# Fitting a nanobody to a cold shock protein

A tryptophan presents its broad indole ring from a strand of the target, a CspA-family cold shock protein from Tardiphaga. Other aromatic side chains, a few charges and a glycine-rich loop share this surface.

Target sequence: MSDNLTNDGTVFIDGIQAGPVFYWLTLVEETGSVIAEGCISASEELMLRIAASEQVKLQLDEGPTFSLEIEGGASGTRWIRLSKL

Starting nanobody (VHH): QVQLQESGGGLVQAGGSLRLSCAASGRTSGILAIGWFRQAPGKEREFVATVLTDSGEIVYADFVKGRFTLSRDNAKNMVYLQMNSLKPEDTAVYYCGAFARLSSSSLGIPYVYWGQGTQVTVSS

Backbone model:
């Protein structure tokens, strides 16, 4: 089944490229600003920076960029939601 | 590297309950997240509930609204989904899925593993 998005992507913090993450996302069925939710994993340092910031964006592997909001988890693996900019 | 086997699906009347089980085996120490997803005919596979193994935090999809409870037994590498107050719209194949690193990967790249699925049918 290929209806989940799994790949590496690039995180931007305050408009500045901060580093790579791996993601496992499921598309959100209901329409609105939220388009996906799921897991990310990255280096512990980057995960801590992401959790401490309010202006985080994720660019999917050579694809579109979305606003990223942490919903849970710890520095090893975080649950996130992606929203349209 | 990770094998997942679901069980516990079946036919149940609306308002009823079922308990799904997922047995994980293989290189389970690398699991970052494990949980339940579902797919109804003609629809995309959707998230139901997941536990993040590092924190132990459990996340539920909004439609669950307290009707389902995810739990796990780390000693047995089992993850359970207790489904209560079932509705016909819950009819789907339920899959156990895991986000896990391979121990042999030099890059630490995680992959997604799926079970074969278990059918849940809720009659009105």
């Amino acid at each position: 089944m290929s209806d989940n998005l799994t790949n590496d992507g690039t995180v931007f913090i305050d408009g500045i490229q901060a580093g790579p993450v791996f993601y496992w996302l499921t598309l959100v069925e209901e329409t609105g600003s939220v388009i996906a939710e799921g897991c990310i994993s990255a280096s512990e340092e980057l995960m801590l920076r992401i959790a401490a910031s309010e202006q985080v964006k994720l660019q999917l592997d050579e694809g579109p960029t979305f606003s990223l909001e942490i919903e849970g988890g710890a520095s090893g693996t975080r649950w996130i939601r992606l929203s349209k900019l | 590297q990770v094998q997942l086997q679901e069980s516990g699906g079946g036919l149940v009347q609306a308002g009823g309950s079922l308990r799904l089980s997922c047995a994980a085996s293989g290189r389970t120490s690398g699991i970052l997240a494990i949980g339940w997803f579902r797919q109804a005919p003609g629809k995309e596979r959707e998230f139901v509930a997941t536990v993040l193994t590092d924190s132990g935090e459990i996340v539920y999809a909004d439609f669950v609204k307290g009707r389902f409870t995810l739990s796990r037994d780390n000693a047995k590498n089992m993850v359970y989904l207790q489904m209560n107050s079932l509705k016909p719209e819950d009819t789907a194949v339920y899959y156990c899925g895991a986000f896990a690193r391979l121990s042999s990967s030099s890059l630490g790249i995680p992959y997604v593993y799926w079970g074969q699925g278990t059918q849940v049918t809720v009659s009105s």

All structures and effects on binding here are computed rather than measured, and may be mistaken. Numbering runs sequentially along each chain, without an antibody scheme.

The target's tryptophan is Trp24, and the starting binder meets it with framework residues and CDR3, while CDR2 lies over target Trp79 and the nearby loop. Each mutant carries swaps in the binder and is compared with the current lead, the best design so far.

## 1. Positions 55, 59 and 99

Problem: In CDR2, Ser55 touches target Gly73 and Val59 touches Trp79. In CDR3, Phe99 lies against target Phe22, Tyr23, Trp24 and Cys39. What do p.Ser55Phe, p.Val59Phe and p.Phe99Leu do together?

Solution: They are expected to enhance affinity, and this mutant becomes the current lead. Phe55 meets target Ala74, Phe59 spans Glu71, Gly72 and Trp79, and Leu99 keeps Phe22 and Trp24. Binder Asp54 shifts its hydrogen bond from the target's Gly76 backbone to Ser75. Wider coverage of the loop may help, but no swap can be credited alone.

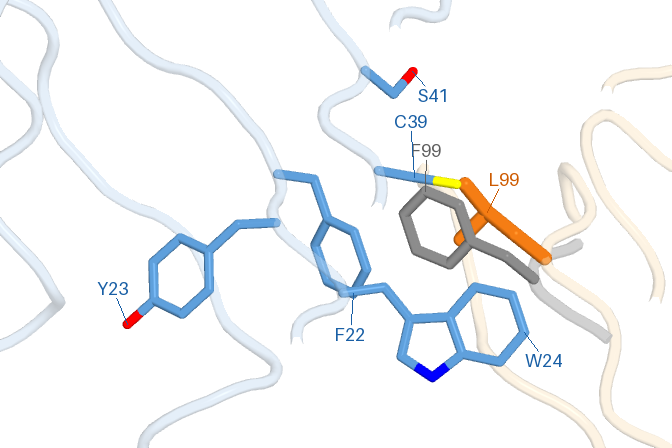
The p.Phe99Leu swap near target Phe22, Trp24 and Cys39, with the old side chain gray, the new one orange and target residues blue. Here and below, any dashes link polar atoms that lie close in one sampled model; some don't hold up in repeat predictions, and the text doesn't count them.

## 2. Positions 55, 97 and 110

Problem: Phe55 rests on target Ala74, while CDR3's Gly97 grazes Trp24 and Pro110 contacts Phe22. How does a mutant with p.Phe55Pro, p.Gly97Tyr and p.Pro110Phe fare?

Solution: The modelled interface deteriorates. Pro55 touches target Gly73, Tyr97 reaches Trp24, and Phe110 spreads over Phe22, Tyr23, Trp24, Cys39 and Ile40. However, binder Leu99 trades Phe22 for Cys39, and binder Trp114 loses Trp24. The new rings may displace existing packing.

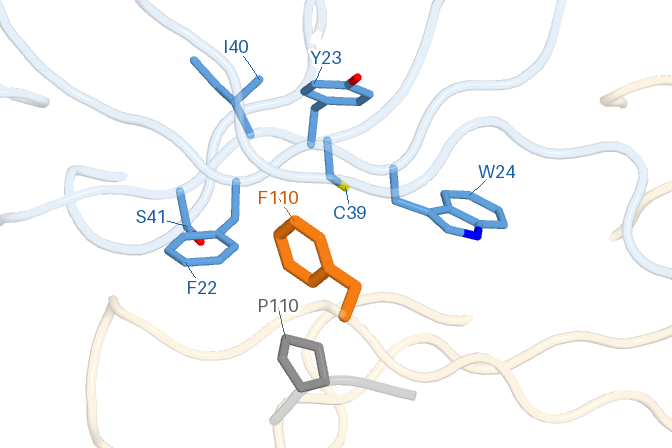
The p.Pro110Phe swap near target Phe22, Trp24 and Ile40, with the old binder laid onto the new pose.

## 3. Positions 54, 99 and 112

Problem: CDR2's Asp54 hydrogen-bonds to target Ser75. Leu99 and Val112 of CDR3 both contact target Phe22 and Trp24, and Val112 also reaches Thr6. What follows from p.Asp54Ser, p.Leu99Phe and p.Val112Phe?

Solution: The set is predicted to be highly damaging, and no reliable binding arrangement emerges. Crowding around Trp24 and the change in CDR2 are both possible causes.

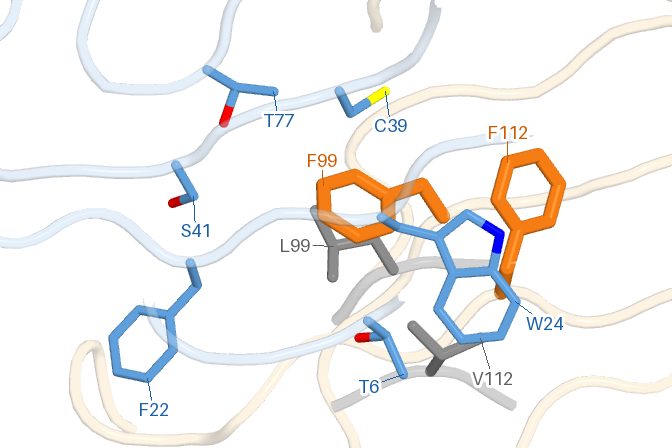
The p.Leu99Phe and p.Val112Phe swaps near target Thr6, Phe22 and Trp24.

## 4. Position 54

Problem: What does p.Asp54Ser do alone, in place of the carboxylate bonded to target Ser75?

Solution: It is expected to reduce affinity sharply. Ser54 only brushes target Ala74, and the bond is gone. Aspartate's charge or influence on CDR2's shape may matter, since that contact hardly explains so large a drop. This swap could account for the previous result.

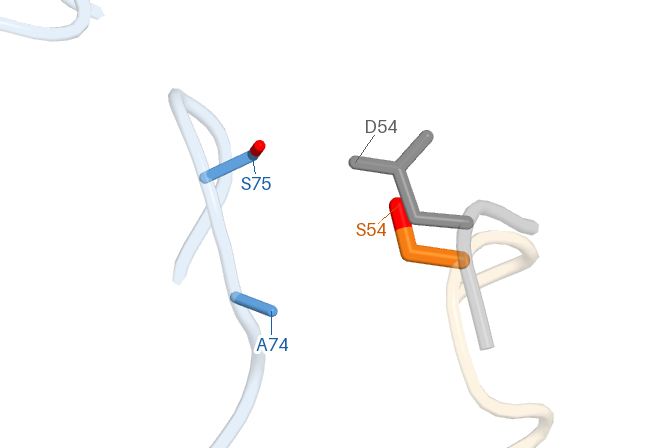
The p.Asp54Ser swap beside target Ala74 and Ser75.

## 5. Position 33

Problem: Ala33 in CDR1 makes only light contact with target Trp24 and Cys39. What is the effect of p.Ala33Pro?

Solution: Proline is predicted to destabilize the complex severely, leaving its geometry uncertain. It restricts the backbone and removes an amide hydrogen, which may distort the end of CDR1.

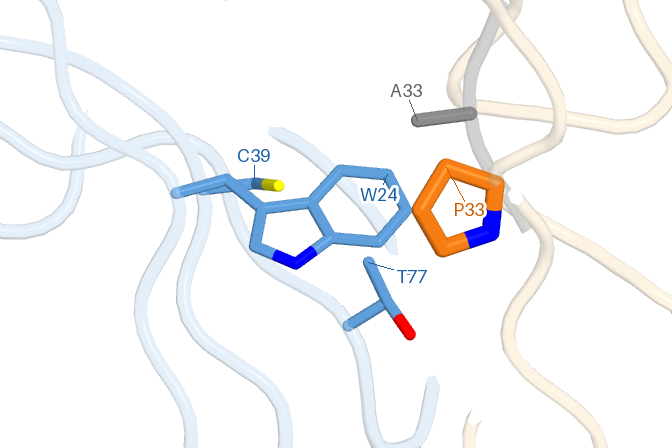
The p.Ala33Pro swap near target Trp24, Cys39 and Thr77.

## 6. Positions 32, 55 and 101

Problem: CDR1's Leu32 skims target Ser41 and Thr77, Phe55 contacts Ala74, and CDR3's Arg101 hydrogen-bonds to Ser41. What comes of p.Leu32Tyr, p.Phe55Ile and p.Arg101Lys?

Solution: This mutant is predicted to be strongly deleterious. Tyrosine may be too bulky at 32, or branched isoleucine may suit CDR2 poorly, but without a dependable model the cause stays open.

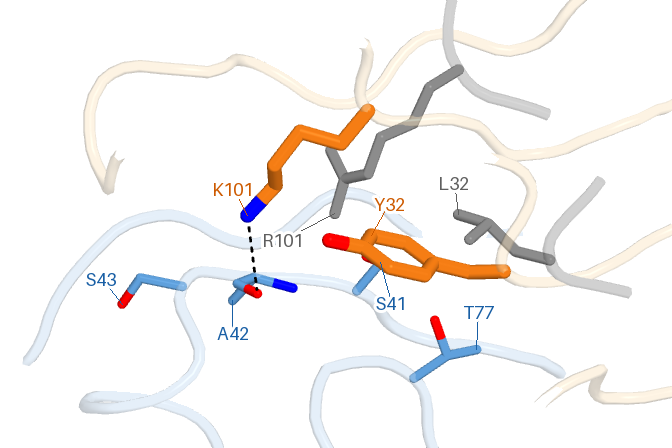
The p.Leu32Tyr and p.Arg101Lys swaps near target Ser41 and Thr77.

## 7. Positions 52, 98 and 110

Problem: CDR2's Leu52 lies against target Arg78 and Trp79. In CDR3, Ala98 grazes target Trp24 and Pro110 meets Phe22. How do p.Leu52Glu, p.Ala98Met and p.Pro110Ile affect binding?

Solution: They are expected to reduce affinity greatly, and the binder finds no convincing placement. Glutamate might seem a partner for Arg78, but it puts charge where leucine supplies nonpolar packing. Either CDR3 swap could also be responsible.

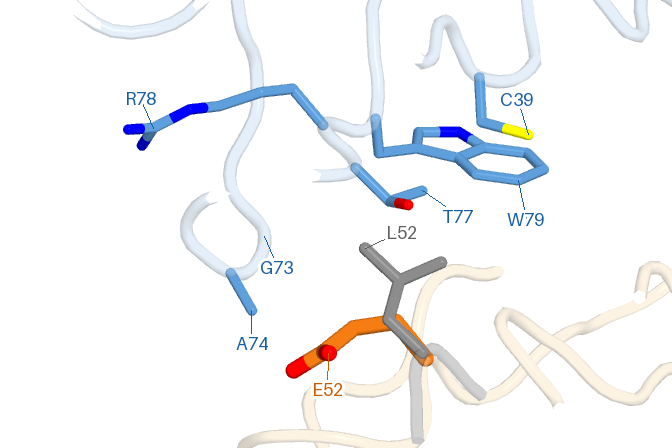
The p.Leu52Glu swap near target Thr77, Arg78 and Trp79.

## 8. Position 59

Problem: Phe59 covers target Glu71, Gly72 and Trp79. What happens when p.Phe59Val restores the starting residue?

Solution: The reversal is predicted to be very damaging, with no trustworthy model of the complex. Valine is probably too short to bridge the tryptophan and the flat glycine backbone. The current lead thus appears to depend on this ring.

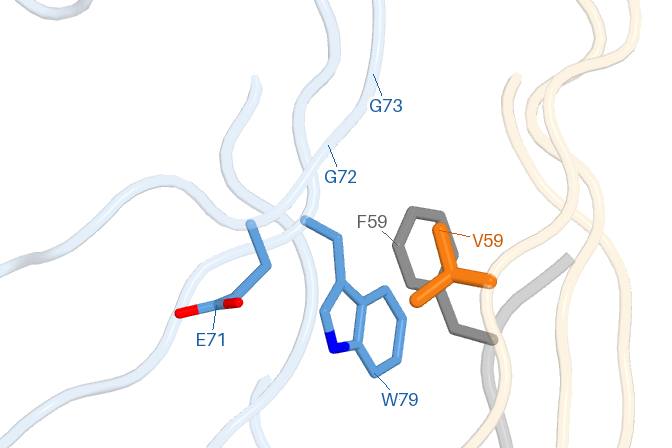
The p.Phe59Val swap near target Glu71, Gly72 and Trp79.

## 9. Position 52

Problem: Leu52 contacts target Arg78 and Trp79. How does the single swap p.Leu52Lys play out?

Solution: Lysine is predicted to destabilize the complex badly, and the binder's placement becomes unclear. Its charge may be repelled by Arg78 or costly to bury. Together with the glutamate mutant, this suggests a preference for a nonpolar side chain.

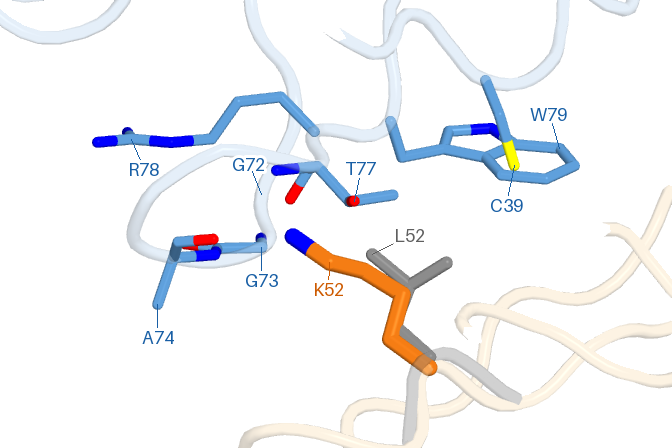
The p.Leu52Lys swap near target Arg78 and Trp79, with the mutant laid onto the earlier design's pose.

## 10. Position 109

Problem: In the current lead, CDR3's Ile109 has no persistent contact with the target. What does p.Ile109Lys change?

Solution: The swap is predicted to be beneficial and joins the current lead. Lys109 forms a salt bridge with target Asp8, the likely source of the gain. Binder Asp54 loses its bond to target Ser75, so that bond itself seems dispensable.

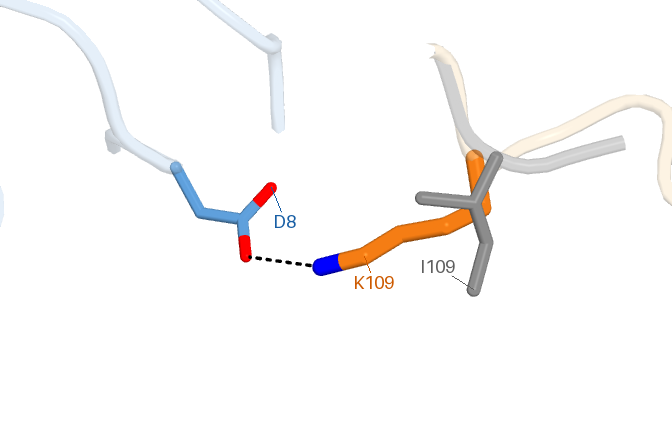
The p.Ile109Lys swap beside target Asp8.

## 11. Positions 55, 59 and 109

Problem: Phe55 touches target Ala74, Phe59 covers Gly72 and Trp79, and Lys109 pairs with Asp8. Where do p.Phe55Ser, p.Phe59Val and p.Lys109Pro leave the design?

Solution: The modelled interface deteriorates markedly. Ser55 merely skims target Gly73 and Ala74, Val59 retains only Trp79, and Pro109 has no lasting partner. Binder Glu57 picks up target Gly72, apparently too little to offset the lost packing and salt bridge.

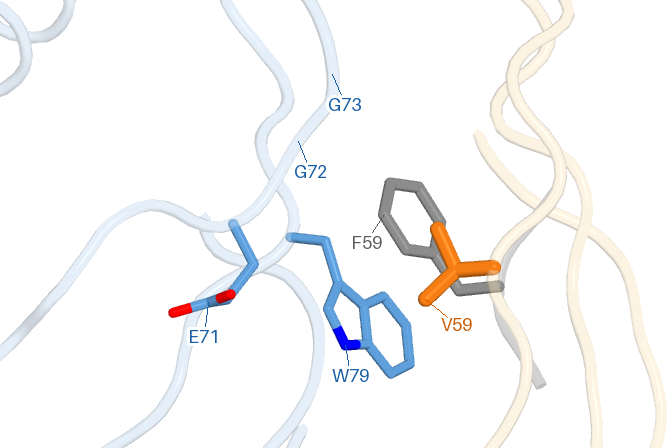
The p.Phe59Val swap near target Glu71, Gly72, Gly73 and Trp79.

## 12. Positions 33, 101 and 111

Problem: Ala33 lightly touches target Trp24 and Cys39, Arg101 now only brushes Ser41, and CDR3's Tyr111 has no steady partner. What results from p.Ala33Val, p.Arg101Lys and p.Tyr111Ser?

Solution: The combination is predicted to be advantageous, and all three swaps enter the current lead. Val33 settles against target Trp24 and Cys39, while Lys101 and Ser111 make no consistent contact. In the framework, Phe37 gains target Thr26, and Phe47 exchanges packing on Thr26 for a backbone hydrogen bond. Binder Phe59 regains target Glu71, while Leu52 leaves Trp79. Valine plausibly fills a small gap, though it is not tested alone.

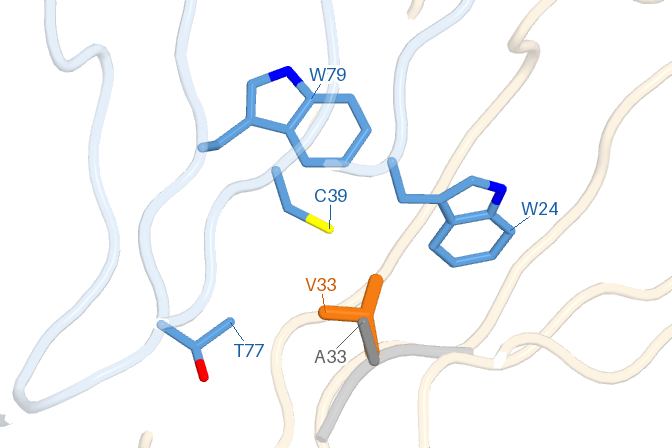
The p.Ala33Val swap near target Trp24, Cys39 and Trp79.

## 13. Positions 54, 57 and 99

Problem: Asp54 grazes target Ala74 and Ser75. CDR2's Glu57 contacts target Gly72 and hydrogen-bonds to the Gly73 backbone, while Leu99 rests on Phe22 and Trp24. What do p.Asp54Glu, p.Glu57Val and p.Leu99Tyr bring?

Solution: Together they are expected to reduce affinity substantially. Glu54 bonds to target Ser75, and Tyr99 adds Cys39 packing and hydrogen bonds to Ser41 and the Phe22 backbone. Yet Val57 loses the loop, binder Phe37 and Phe47 lose Thr26, and binder Val112 loses Phe22. The new bonds may come at the cost of overall fit.

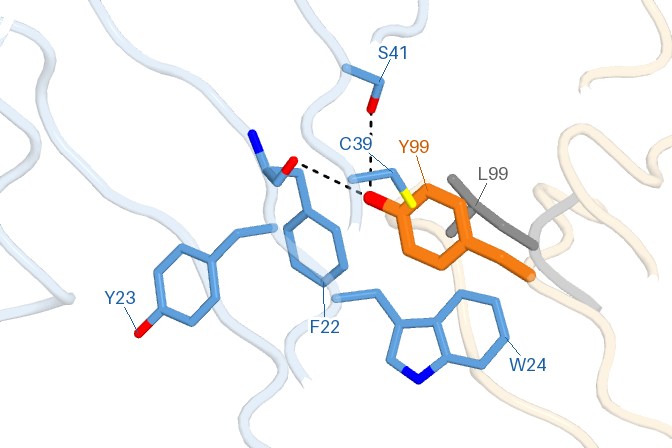
The p.Leu99Tyr swap near target Phe22, Trp24, Cys39 and Ser41.

## 14. Positions 32, 59 and 98

Problem: Leu32 skims target Ser41 and Thr77, Phe59 spans Glu71, Gly72 and Trp79, and Ala98 brushes Trp24. How does the complex respond to p.Leu32Phe, p.Phe59Asp and p.Ala98Val?

Solution: The swaps are predicted to be severely deleterious, and no credible arrangement is found. Asp59 is a likely contributor, removing the ring and placing negative charge near target Glu71. Added bulk at 32 or 98 may contribute too.

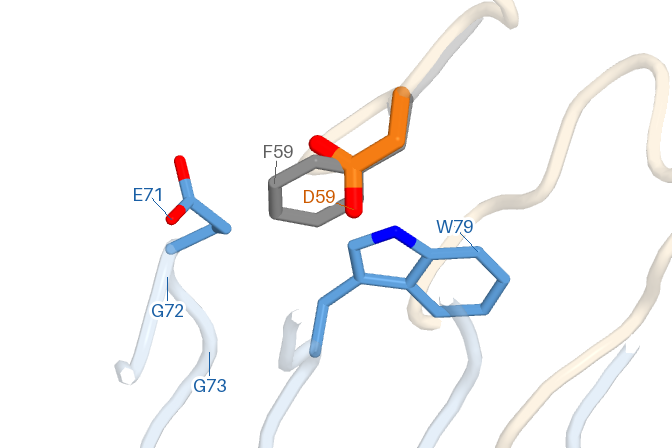
The p.Phe59Asp swap near target Glu71, Gly72 and Trp79, with the mutant laid onto the earlier design's pose.

## 15. Positions 58, 59 and 112

Problem: CDR2's Ile58 has no regular partner, Phe59 covers target Glu71, Gly72 and Trp79, and Val112 contacts Phe22 and Trp24. What is expected of p.Ile58Thr, p.Phe59Val and p.Val112Asp?

Solution: The modelled interface deteriorates steeply. Thr58 stays unengaged, Val59 keeps only target Trp79, and Asp112 keeps only Trp24. The framework loses target Thr26, and binder Glu44 approaches the like-charged target Asp3. Losing Phe59 may suffice, and a carboxylate probably suits the aromatic patch poorly.

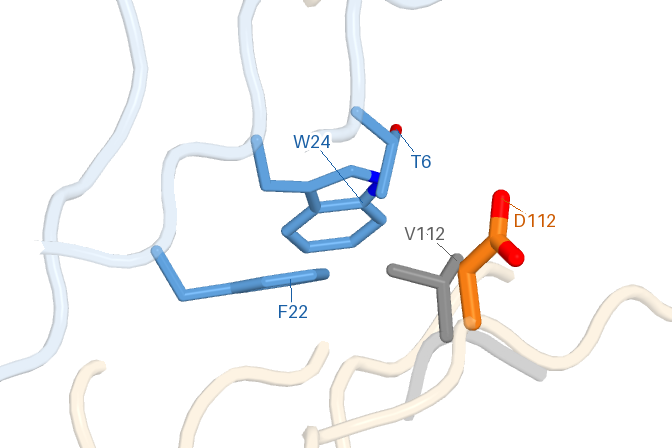
The p.Val112Asp swap near target Thr6, Phe22 and Trp24.

## 16. Positions 98, 110 and 112

Problem: Ala98 grazes target Trp24, Pro110 touches Phe22, and Val112 contacts both. How do p.Ala98His, p.Pro110Phe and p.Val112Leu turn out?

Solution: This mutant is predicted to destabilize the complex greatly, with no well-defined binding geometry. Every swap adds bulk, so CDR3 may be overcrowded against the target's rings.

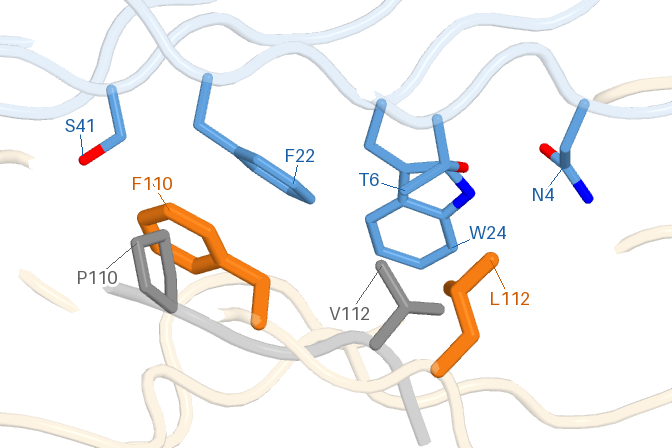
The p.Val112Leu and p.Pro110Phe swaps near target Thr6, Phe22 and Trp24.

## What the target wants

The best design is mutant 12, carrying p.Ala33Val, p.Ser55Phe, p.Val59Phe, p.Phe99Leu, p.Arg101Lys, p.Ile109Lys and p.Tyr111Ser. It is predicted to bind far better than the start, with a confidently modelled interface.

Final sequence: QVQLQESGGGLVQAGGSLRLSCAASGRTSGILVIGWFRQAPGKEREFVATVLTDFGEIFYADFVKGRFTLSRDNAKNMVYLQMNSLKPEDTAVYYCGALAKLSSSSLGKPSVYWGQGTQVTVSS

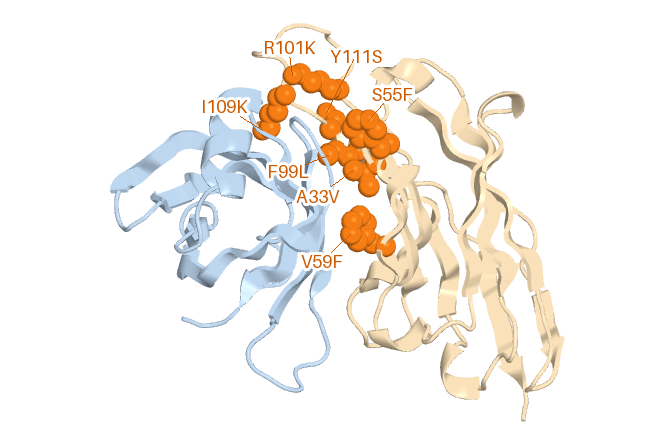
The final complex, with the target pale blue, the binder pale orange and side chains that differ from the start as orange spheres.

Around target Phe22 and Trp24, the predictions favor compact nonpolar side chains: binder Val33, Leu99, Pro110 and Val112, supported by framework Phe37 and Trp114. Over target Trp79 and the neighboring loop, they favor an aromatic ring at 59, nonpolar Leu52 against Arg78, and Asp54. Binder Phe47, Thr50, Phe55 and Glu57 complete that side, though none is tested alone. Complementary charges border the site, with binder Lys109 at target Asp8 and binder Asp62 at target Arg81.

Single swaps argue against proline at 33, lysine at 52, serine at 54 and valine at 59. Combined swaps suggest, less firmly, avoiding extra bulk at 32 or in CDR3, and acidic side chains at 52, 59 and 112.